Client: The target is the regulatory protein GntR HTH from Desulfovibrionaceae: MSKKEQALKQLGQIIMDLELKAGDRLPSERKLATKLGVSRNTLHGILHSLEARGLLKIRPGSGCYLRVRISGLQDNPLDITLSPEKVVADQLEAAYMLLPMVAEHAASHIGERQLDELKRCSVDISRSIFQKSPELVWNESLTYFRLMAMGTGNDFLVRTVEQICSCDMAAYDIFFTLEREEREAIFADHIKLLHALRARDEEWAKAITENFFLRMCSILEERENITMTDVVYRALRERAEQNGGEDA

The starting nanobody, numbered sequentially along the chain, is: QVQLQESGGGLVQPGGSLRLSCAASGFTFLIKSVGWFRQAPGKEREFVAASNLKDGSTNYADSVKGRFTISTDNAKNTVYLQMNSLNSGDTAVYYCAADWVYIPYPSYAEFYGYWGQGTQVTVSS

Folding the sequences together gives this model.
Amino acid sequence: MSKKEQALKQLGQIIMDLELKAGDRLPSERKLATKLGVSRNTLHGILHSLEARGLLKIRPGSGCYLRVRISGLQDNPLDITLSPEKVVADQLEAAYMLLPMVAEHAASHIGERQLDELKRCSVDISRSIFQKSPELVWNESLTYFRLMAMGTGNDFLVRTVEQICSCDMAAYDIFFTLEREEREAIFADHIKLLHALRARDEEWAKAITENFFLRMCSILEERENITMTDVVYRALRERAEQNGGEDA
Amino acid sequence: QVQLQESGGGLVQPGGSLRLSCAASGFTFLIKSVGWFRQAPGKEREFVAASNLKDGSTNYADSVKGRFTISTDNAKNTVYLQMNSLNSGDTAVYYCAADWVYIPYPSYAEFYGYWGQGTQVTVSS
Repeated sequence: MSKKEQALKQLGQIIMDLELKAGDRLPSERKLATKLGVSRNTLHGILHSLEARGLLKIRPGSGCYLRVRISGLQDNPLDITLSPEKVVADQLEAAYMLLPMVAEHAASHIGERQLDELKRCSVDISRSIFQKSPELVWNESLTYFRLMAMGTGNDFLVRTVEQICSCDMAAYDIFFTLEREEREAIFADHIKLLHALRARDEEWAKAITENFFLRMCSILEERENITMTDVVYRALRERAEQNGGEDA
Repeated sequence: QVQLQESGGGLVQPGGSLRLSCAASGFTFLIKSVGWFRQAPGKEREFVAASNLKDGSTNYADSVKGRFTISTDNAKNTVYLQMNSLNSGDTAVYYCAADWVYIPYPSYAEFYGYWGQGTQVTVSS
């Protein structure tokens, strides 16, 4: 392992140990260089490289700020999370695979308190559409799914959804480019999901959530030319073949 | 995504007929619900007709039952609304709507994620 690779791994560990979130300030360059066992010049080169890759922002005279959430699930957390496009693709794959089952479970367990919170969240999404605040729509949509997971009463499911649907993605530039039609489709999905959860309709809640994340994947592919994962691509191909035949 | 474009609107005499078309493009193979809504000036948007593409079931507003027929042509990715025995109460802008999920409550406009721009139907008196 090169000295630079060791420093990157240790920096990733410091970020995780401090539980830093998007927008949080890193320790000073002096403290980081000491902790990592590197010169200030070497550290500055590392931070500049990470800024160029969109993982942090250096503000002269103020400090260095994290732009994305990193996870301890990788051998080198900064290496795997160094590409915002890879983070988004991985997040959407995980959401597509896991959140429909969480929604199905929530439909049978969610209480009136959580349903009221989801209703208020839906109102917030509607306001963001009317106020021309597209960046808020995506963040509020992710909050909606976190609140839905709370309705399962299962803390591990909540933590899993929080990790997948972190607020860090709200700052990702691609989501500022959602068109009005796309934001309205997102809102319709949340309204449908609220009704499905209130009606205890497990299959409908699962189907809505599954298609929500396929919709997000289709937006990214059409608009940003982001490579879909094999799981998502297979799901779209399977549905295309079903429409060429029969569904029932 | 899915884009919807209506056509076939126009001016028609009472008792006449029109056929509206809604052409879909984009990820059309994912569409599982389609519907037609309408809005007259100064009034709320109202449900007209819907089709569940999985089982072919249809639903109609009471005001159009027996006069209007929703249908689809999957080969052309097109949804139709055949409107017969038109009267002045049918004057409105007609909107095509679609969604990727089957919708058990098809009269609820807020459940449809994709909408066309609308086509004007005017029944002259």

Consultant: Every structure and every effect on binding here comes from computation, not experiment.

Client: The binder's Pro104, in CDR3, rests against target Trp204. Is binding impaired by Pro104Lys?

Consultant: Yes, severely, the prediction says. Lys104 keeps the Trp204 contact and forms a salt bridge with target Asp201, but binder Val101 loses touch with target Ala207. Perhaps this design depends on proline's rigidity to hold the loop.

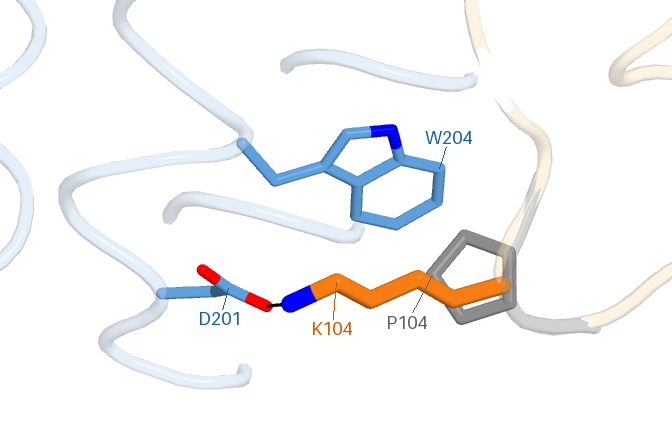
Pro104Lys beside target Asp201 and Trp204, with the old side chain in gray, the new one in orange and target residues in blue. Each close-up shows one of several predicted models, with close polar atoms joined by dashes; the description keeps to bonds found in a majority of the models.

Client: Tyr102, also in CDR3, hydrogen-bonds to target Trp204 through its backbone. Compare Tyr102Glu with the starting design: which should bind more tightly?

Consultant: The starting design, by a wide predicted margin. The mutant finds no reliable binding position. Glutamate could make the same backbone bond, so the contacts don't explain this, though the ring may support the loop's shape.

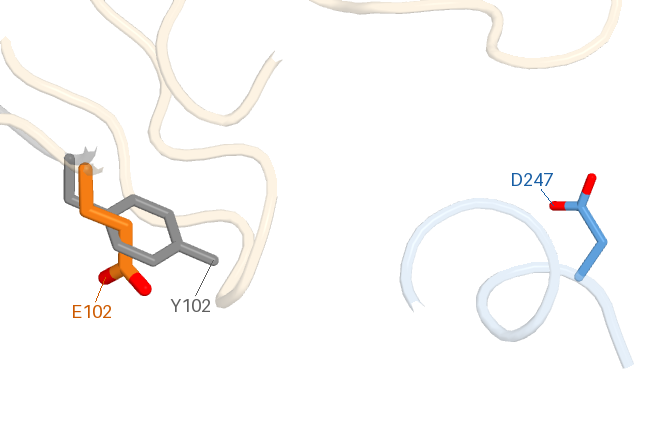
Tyr102Glu, shown with target Asp247.

Client: Lys32 and Ser33 in CDR1 make no lasting contact, while Val101 in CDR3 nestles against target Ala207, Ile208 and Asn211. Weaker or stronger with Lys32Gln, Ser33Ala and Val101Thr?

Consultant: Much weaker in the model, with no convincing placement. Threonine puts a hydroxyl against a largely nonpolar patch, a plausible cost, but the swaps can't be judged separately.

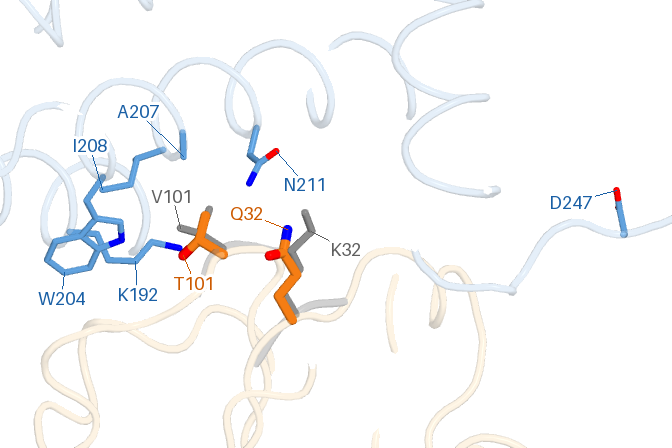
Val101Thr and Lys32Gln, with target residues including Ala207, Ile208 and Asn211.

Client: Leu30 in CDR1 lies against target Leu236 and Arg239. Does Leu30Trp impair binding?

Consultant: Yes, a large loss is predicted, and the binder's position becomes uncertain. A bulky ring may not fit where leucine does.

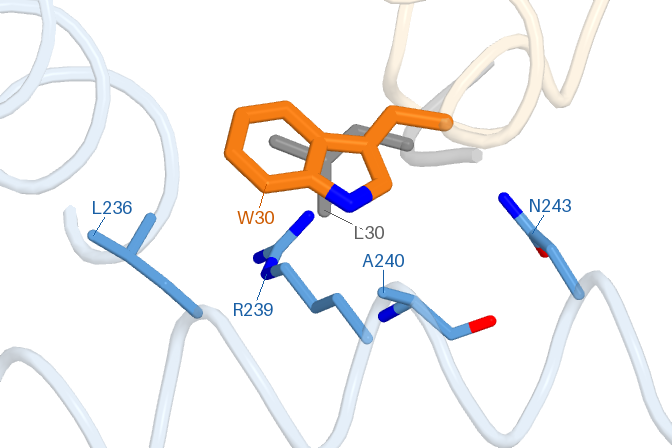
Leu30Trp with target Leu236, Arg239, Ala240 and Asn243.

Client: Lys54 in CDR2 has no stable contact. In CDR3, Asp99 forms a salt bridge with target Lys192 near the like-charged Asp189. Phe111 sits among target Ile191, Lys192, His195 and Trp204, its backbone bonded to Lys192. Which binds more tightly, the starting design or the mutant with Lys54Tyr, Asp99Tyr and Phe111Trp?

Consultant: The starting design is predicted to, by far. The mutant has no trustworthy docked structure. Tyr99 cannot form the salt bridge and Trp111 may crowd its site, but neither is tested alone.

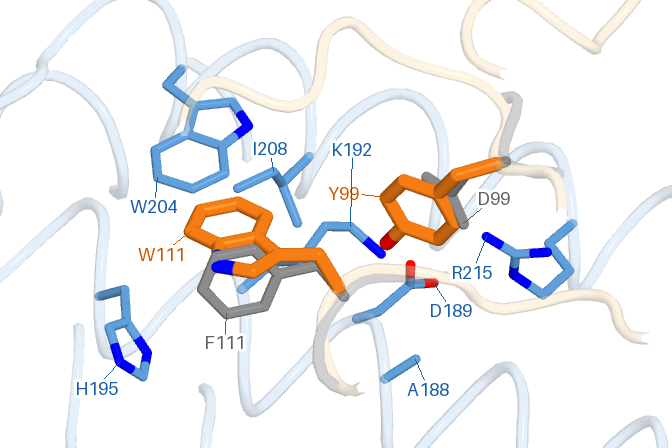
Phe111Trp and Asp99Tyr, overlaid on the earlier design's pose, with target residues including Asp189, Lys192, His195 and Trp204.

Client: Phe29 in CDR1 contacts target Leu236 and Ala240, with a backbone bond to Asn243. Trp100 in CDR3 covers target Asn211, Leu214 and Arg215. Weaker or stronger with Phe29Tyr and Trp100Gly?

Consultant: Stronger, as computed, so this becomes the current lead. Tyr29 hydrogen-bonds to target Ser218 and leans on Arg239 and Ala240, while Gly100 only grazes Asn211 and Arg239. Binder Phe27 gains contact with target Ile219, and binder Leu30 with target Arg215, although binder Gln1 and Tyr114 lose hydrogen bonds. Removing tryptophan's bulk may let CDR1 settle differently, with the new hydroxyl anchoring it, but the credit belongs to the pair.

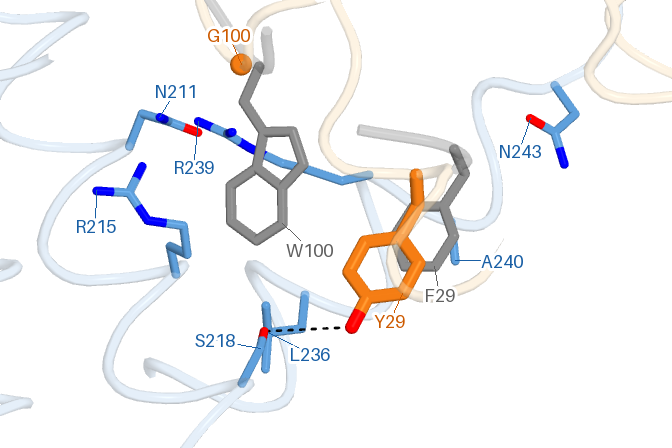
Phe29Tyr and Trp100Gly, with target residues including Asn211, Arg215, Ser218 and Arg239.

Client: In CDR3, Glu110 touches target Ile191 and Tyr114 touches target Arg215. Is binding impaired by Glu110Asn with Tyr114Phe?

Consultant: Yes, heavily in the prediction, which yields no dependable arrangement. Asparagine is shorter and uncharged, and phenylalanine lacks the hydroxyl, but the old contacts don't show which change matters.

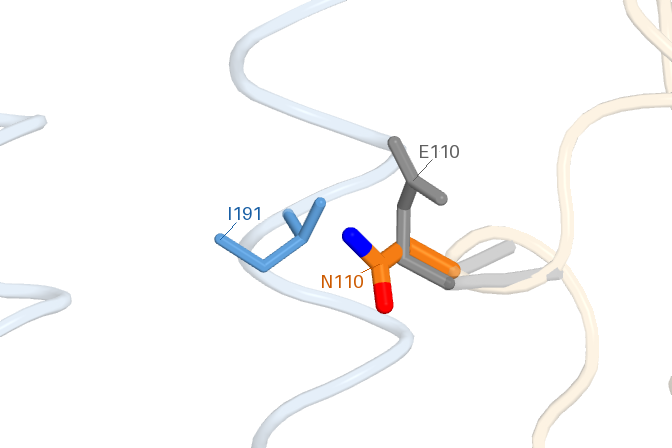
Glu110Asn, overlaid on the earlier design's pose, beside target Ile191.

Client: Ile103 in CDR3 has no consistent target contact. Compare Ile103Pro with the current lead: which is tighter?

Consultant: The current lead is expected to be far tighter, and the mutant's placement is doubtful. Proline restricts the backbone and removes its amide hydrogen, so it may distort the stretch that meets target Trp204.

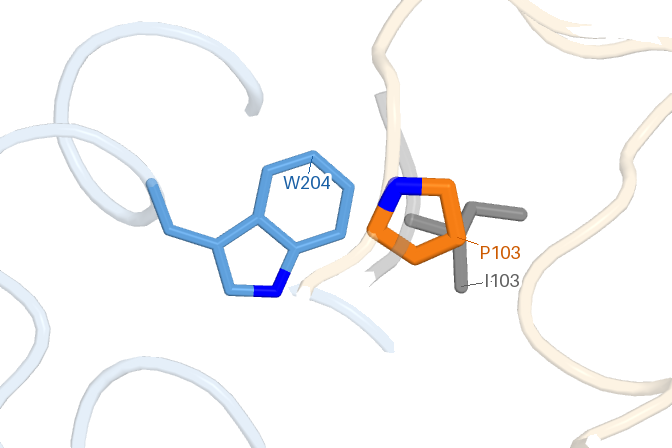
Ile103Pro near target Trp204.

Client: Binder Tyr102, Pro104 and Phe111 all meet target Trp204, and Phe111 also reaches Ile191, Lys192 and His195. Weaker or stronger with Tyr102Asn, Pro104Tyr and Phe111Tyr?

Consultant: Predicted to be much weaker, with no clear way of docking. Changing so much around Trp204 probably disrupts the fit, though no single swap can be blamed.

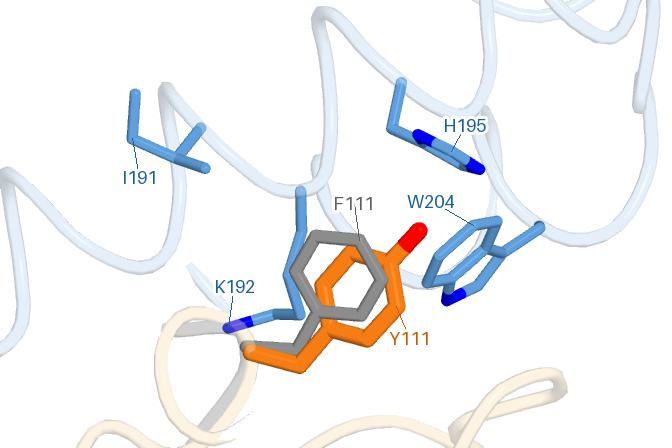
Phe111Tyr, overlaid on the earlier design's pose, with target Ile191, Lys192, His195 and Trp204.

Client: Tyr29 bonds to target Ser218 and contacts Arg239 and Ala240, while Phe111 still occupies its site by target Trp204. Do Tyr29His and Phe111Gln impair binding?

Consultant: Yes, the computed drop is steep, and no credible complex emerges. Histidine may fall short of Ser218, and polar glutamine seems a poor substitute for a tightly packed ring. Either could be responsible.

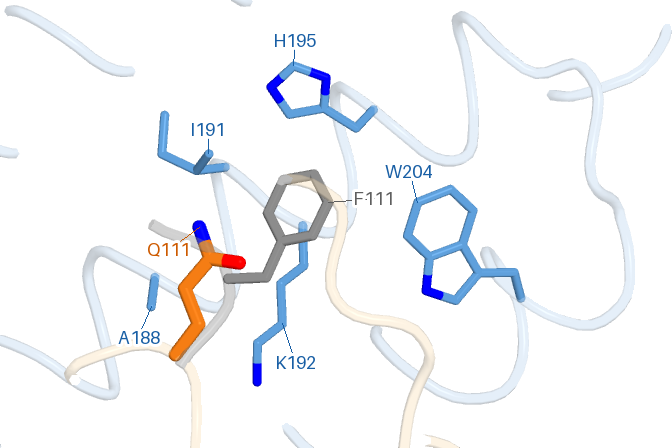
Phe111Gln among target Ala188, Ile191, Lys192, His195 and Trp204.

Client: Phe27 in CDR1 lies across target Ser218, Ile219 and Glu222. Which binds more tightly, the Phe27Asn mutant or the current lead?

Consultant: The mutant, by prediction, and it becomes the current lead. Asn27 gives up that packing for a hydrogen bond to Ser218, and binder Leu30 loses contact with target Arg215. This partly polar surface seems to accept an amide in place of a ring.

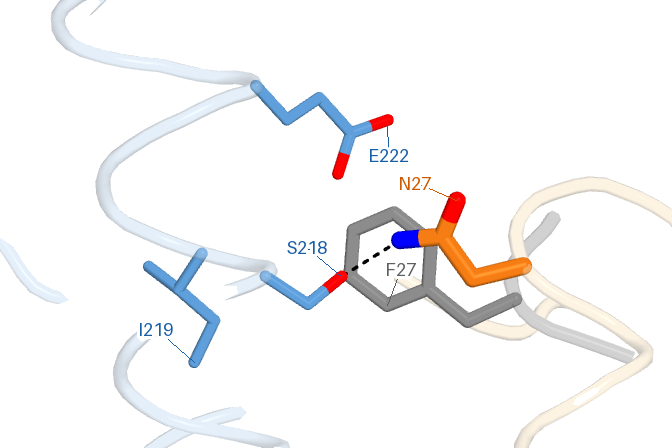
Phe27Asn with target Ser218, Ile219 and Glu222.

Client: Now Asn27 bonds to target Ser218, Lys32 sits near the like-charged target Arg239, and Pro104 rests on target Trp204. Weaker or stronger with Asn27Phe, Lys32Gln and Pro104Lys?

Consultant: Stronger in the model, so all three carry forward in the current lead. Phe27 regains its packing, neutral Gln32 just brushes target Arg239 and Gln242, and Lys104 forms a salt bridge with target Asp201 while still touching Trp204. Binder Tyr29 adds contact with target Leu236, binder Leu30 returns to target Arg215, and framework Asn74 bonds to the backbone of target Asn243.

Restoring Phe27 alone would only recreate the previous lead, so the other two swaps matter jointly, probably by easing repulsion and pairing opposite charges. Pro104Lys alone was predicted to hurt the starting design badly, so its effect appears to depend on context.

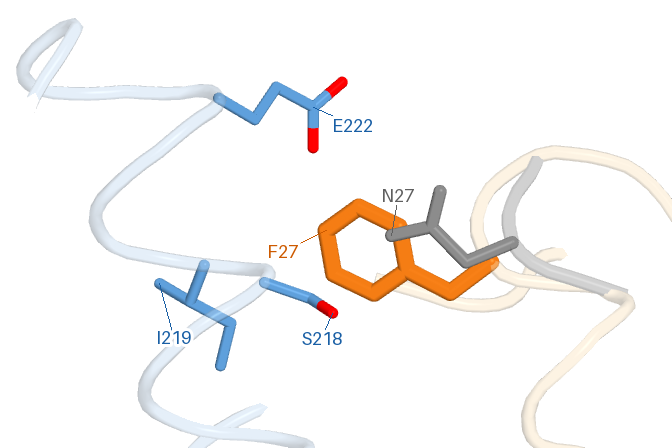
Asn27Phe with target Ser218, Ile219 and Glu222.

Client: In CDR3, Tyr102 has its backbone bond to target Trp204, Tyr105 contacts target His195 and Trp204, and Phe111 touches both of those plus Ile191 and Lys192. Is binding impaired by Tyr102Leu, Tyr105Leu and Phe111Val?

Consultant: Yes, greatly, according to the prediction. Both leucines preserve the old contacts, but Val111 keeps only Lys192. Binder Tyr108 picks up target His195, while binder Asn74 loses its bond. Valine's short reach is the likeliest cause, although the other lost rings may contribute.

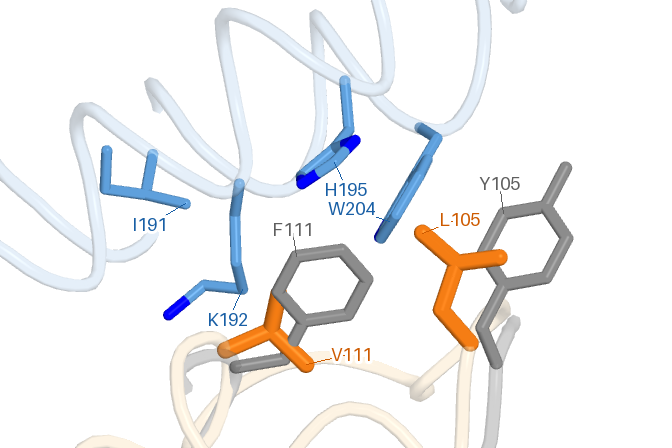
Phe111Val and Tyr105Leu with target Ile191, Lys192, His195 and Trp204.

Client: Phe27 packs against target Ser218, Ile219 and Glu222. Tyr29 bonds to target Ser218 and Asn243 and contacts Leu236 and Ala240, while Tyr105 meets target His195 and Trp204. Compare the Phe27Tyr, Tyr29Lys and Tyr105Ile mutant with the current lead: which is tighter?

Consultant: The current lead has a clear predicted edge. Tyr27 gains a hydrogen bond to target Glu221 but leaves Ile219, which binder Gln1 now touches. Lys29 retains only Ala240, and Ile105 makes no lasting contact. The losses at 29 and 105 plausibly outweigh the new bond.

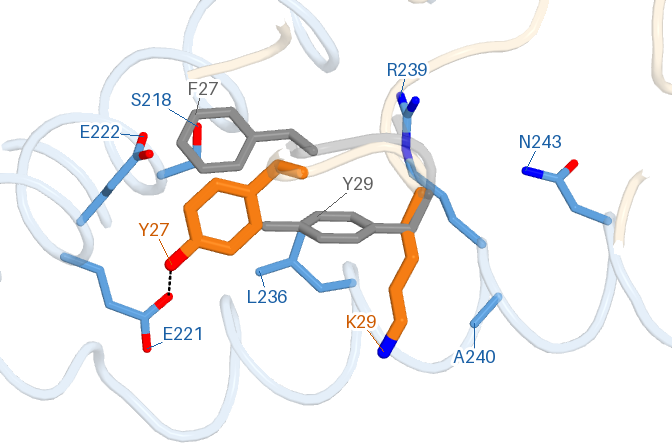
Tyr29Lys and Phe27Tyr, with target residues including Ser218, Glu221, Glu222 and Ala240.

Client: Leu30 rests on target Arg215, and the backbone of Gly100 bonds to target Arg239. Weaker or stronger with Leu30Phe and Gly100Asn?

Consultant: Far weaker, as modelled. Phe30 moves to target Arg239 and Asn243, and Asn100 touches target Asn211 and bonds to Arg215. Binder Tyr29 and Tyr114 also gain interactions with Arg215, but Phe27 loses its packing. Added bulk at either position may displace CDR1.

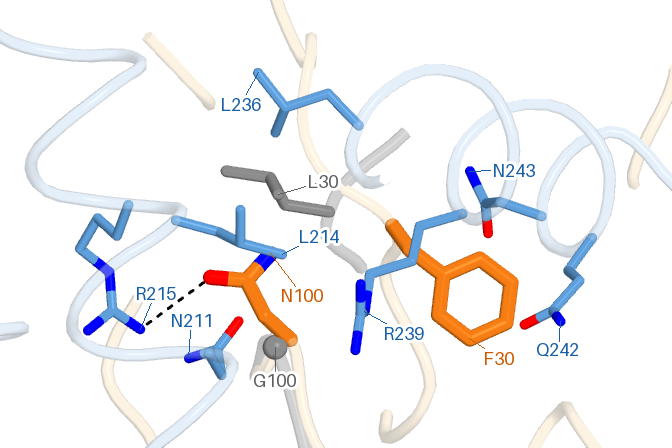
Leu30Phe and Gly100Asn, with target residues including Asn211, Arg215, Arg239 and Asn243.

Client: Which design comes out best overall?

Consultant: The one carrying Phe29Tyr, Lys32Gln, Trp100Gly and Pro104Lys. It has a confidently modelled interface and is predicted to bind far better than the start: QVQLQESGGGLVQPGGSLRLSCAASGFTYLIQSVGWFRQAPGKEREFVAASNLKDGSTNYADSVKGRFTISTDNAKNTVYLQMNSLNSGDTAVYYCAADGVYIKYPSYAEFYGYWGQGTQVTVSS

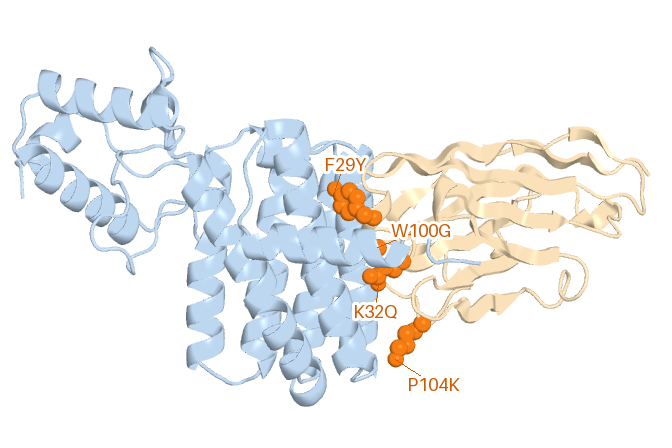
The whole final complex, with the target in pale blue, the binder in pale orange and side chains that differ from the start as orange spheres.

Client: What does this target want from a binder?

Consultant: The predictions favor an aromatic CDR3 around target His195 and Trp204, with Phe111, Tyr105 and Tyr102 retained and nonpolar Val101 against target Ala207 and Ile208. Binder Asp99 pairs with target Lys192 and, in the right context, binder Lys104 with target Asp201.

In CDR1 they favor Tyr29 reaching target Ser218, together with glycine at CDR3 position 100, as well as leucine at 30 and a neutral residue at 32 near target Arg239. Position 27 accepts either a packing ring or a hydrogen-bonding amide.

They argue against large rings at 30, glutamate at 102 and proline at 103. Every mutant that replaces Phe111 also fares poorly, as does changing Glu110 with Tyr114, but those swaps come in groups, so their individual effects remain uncertain.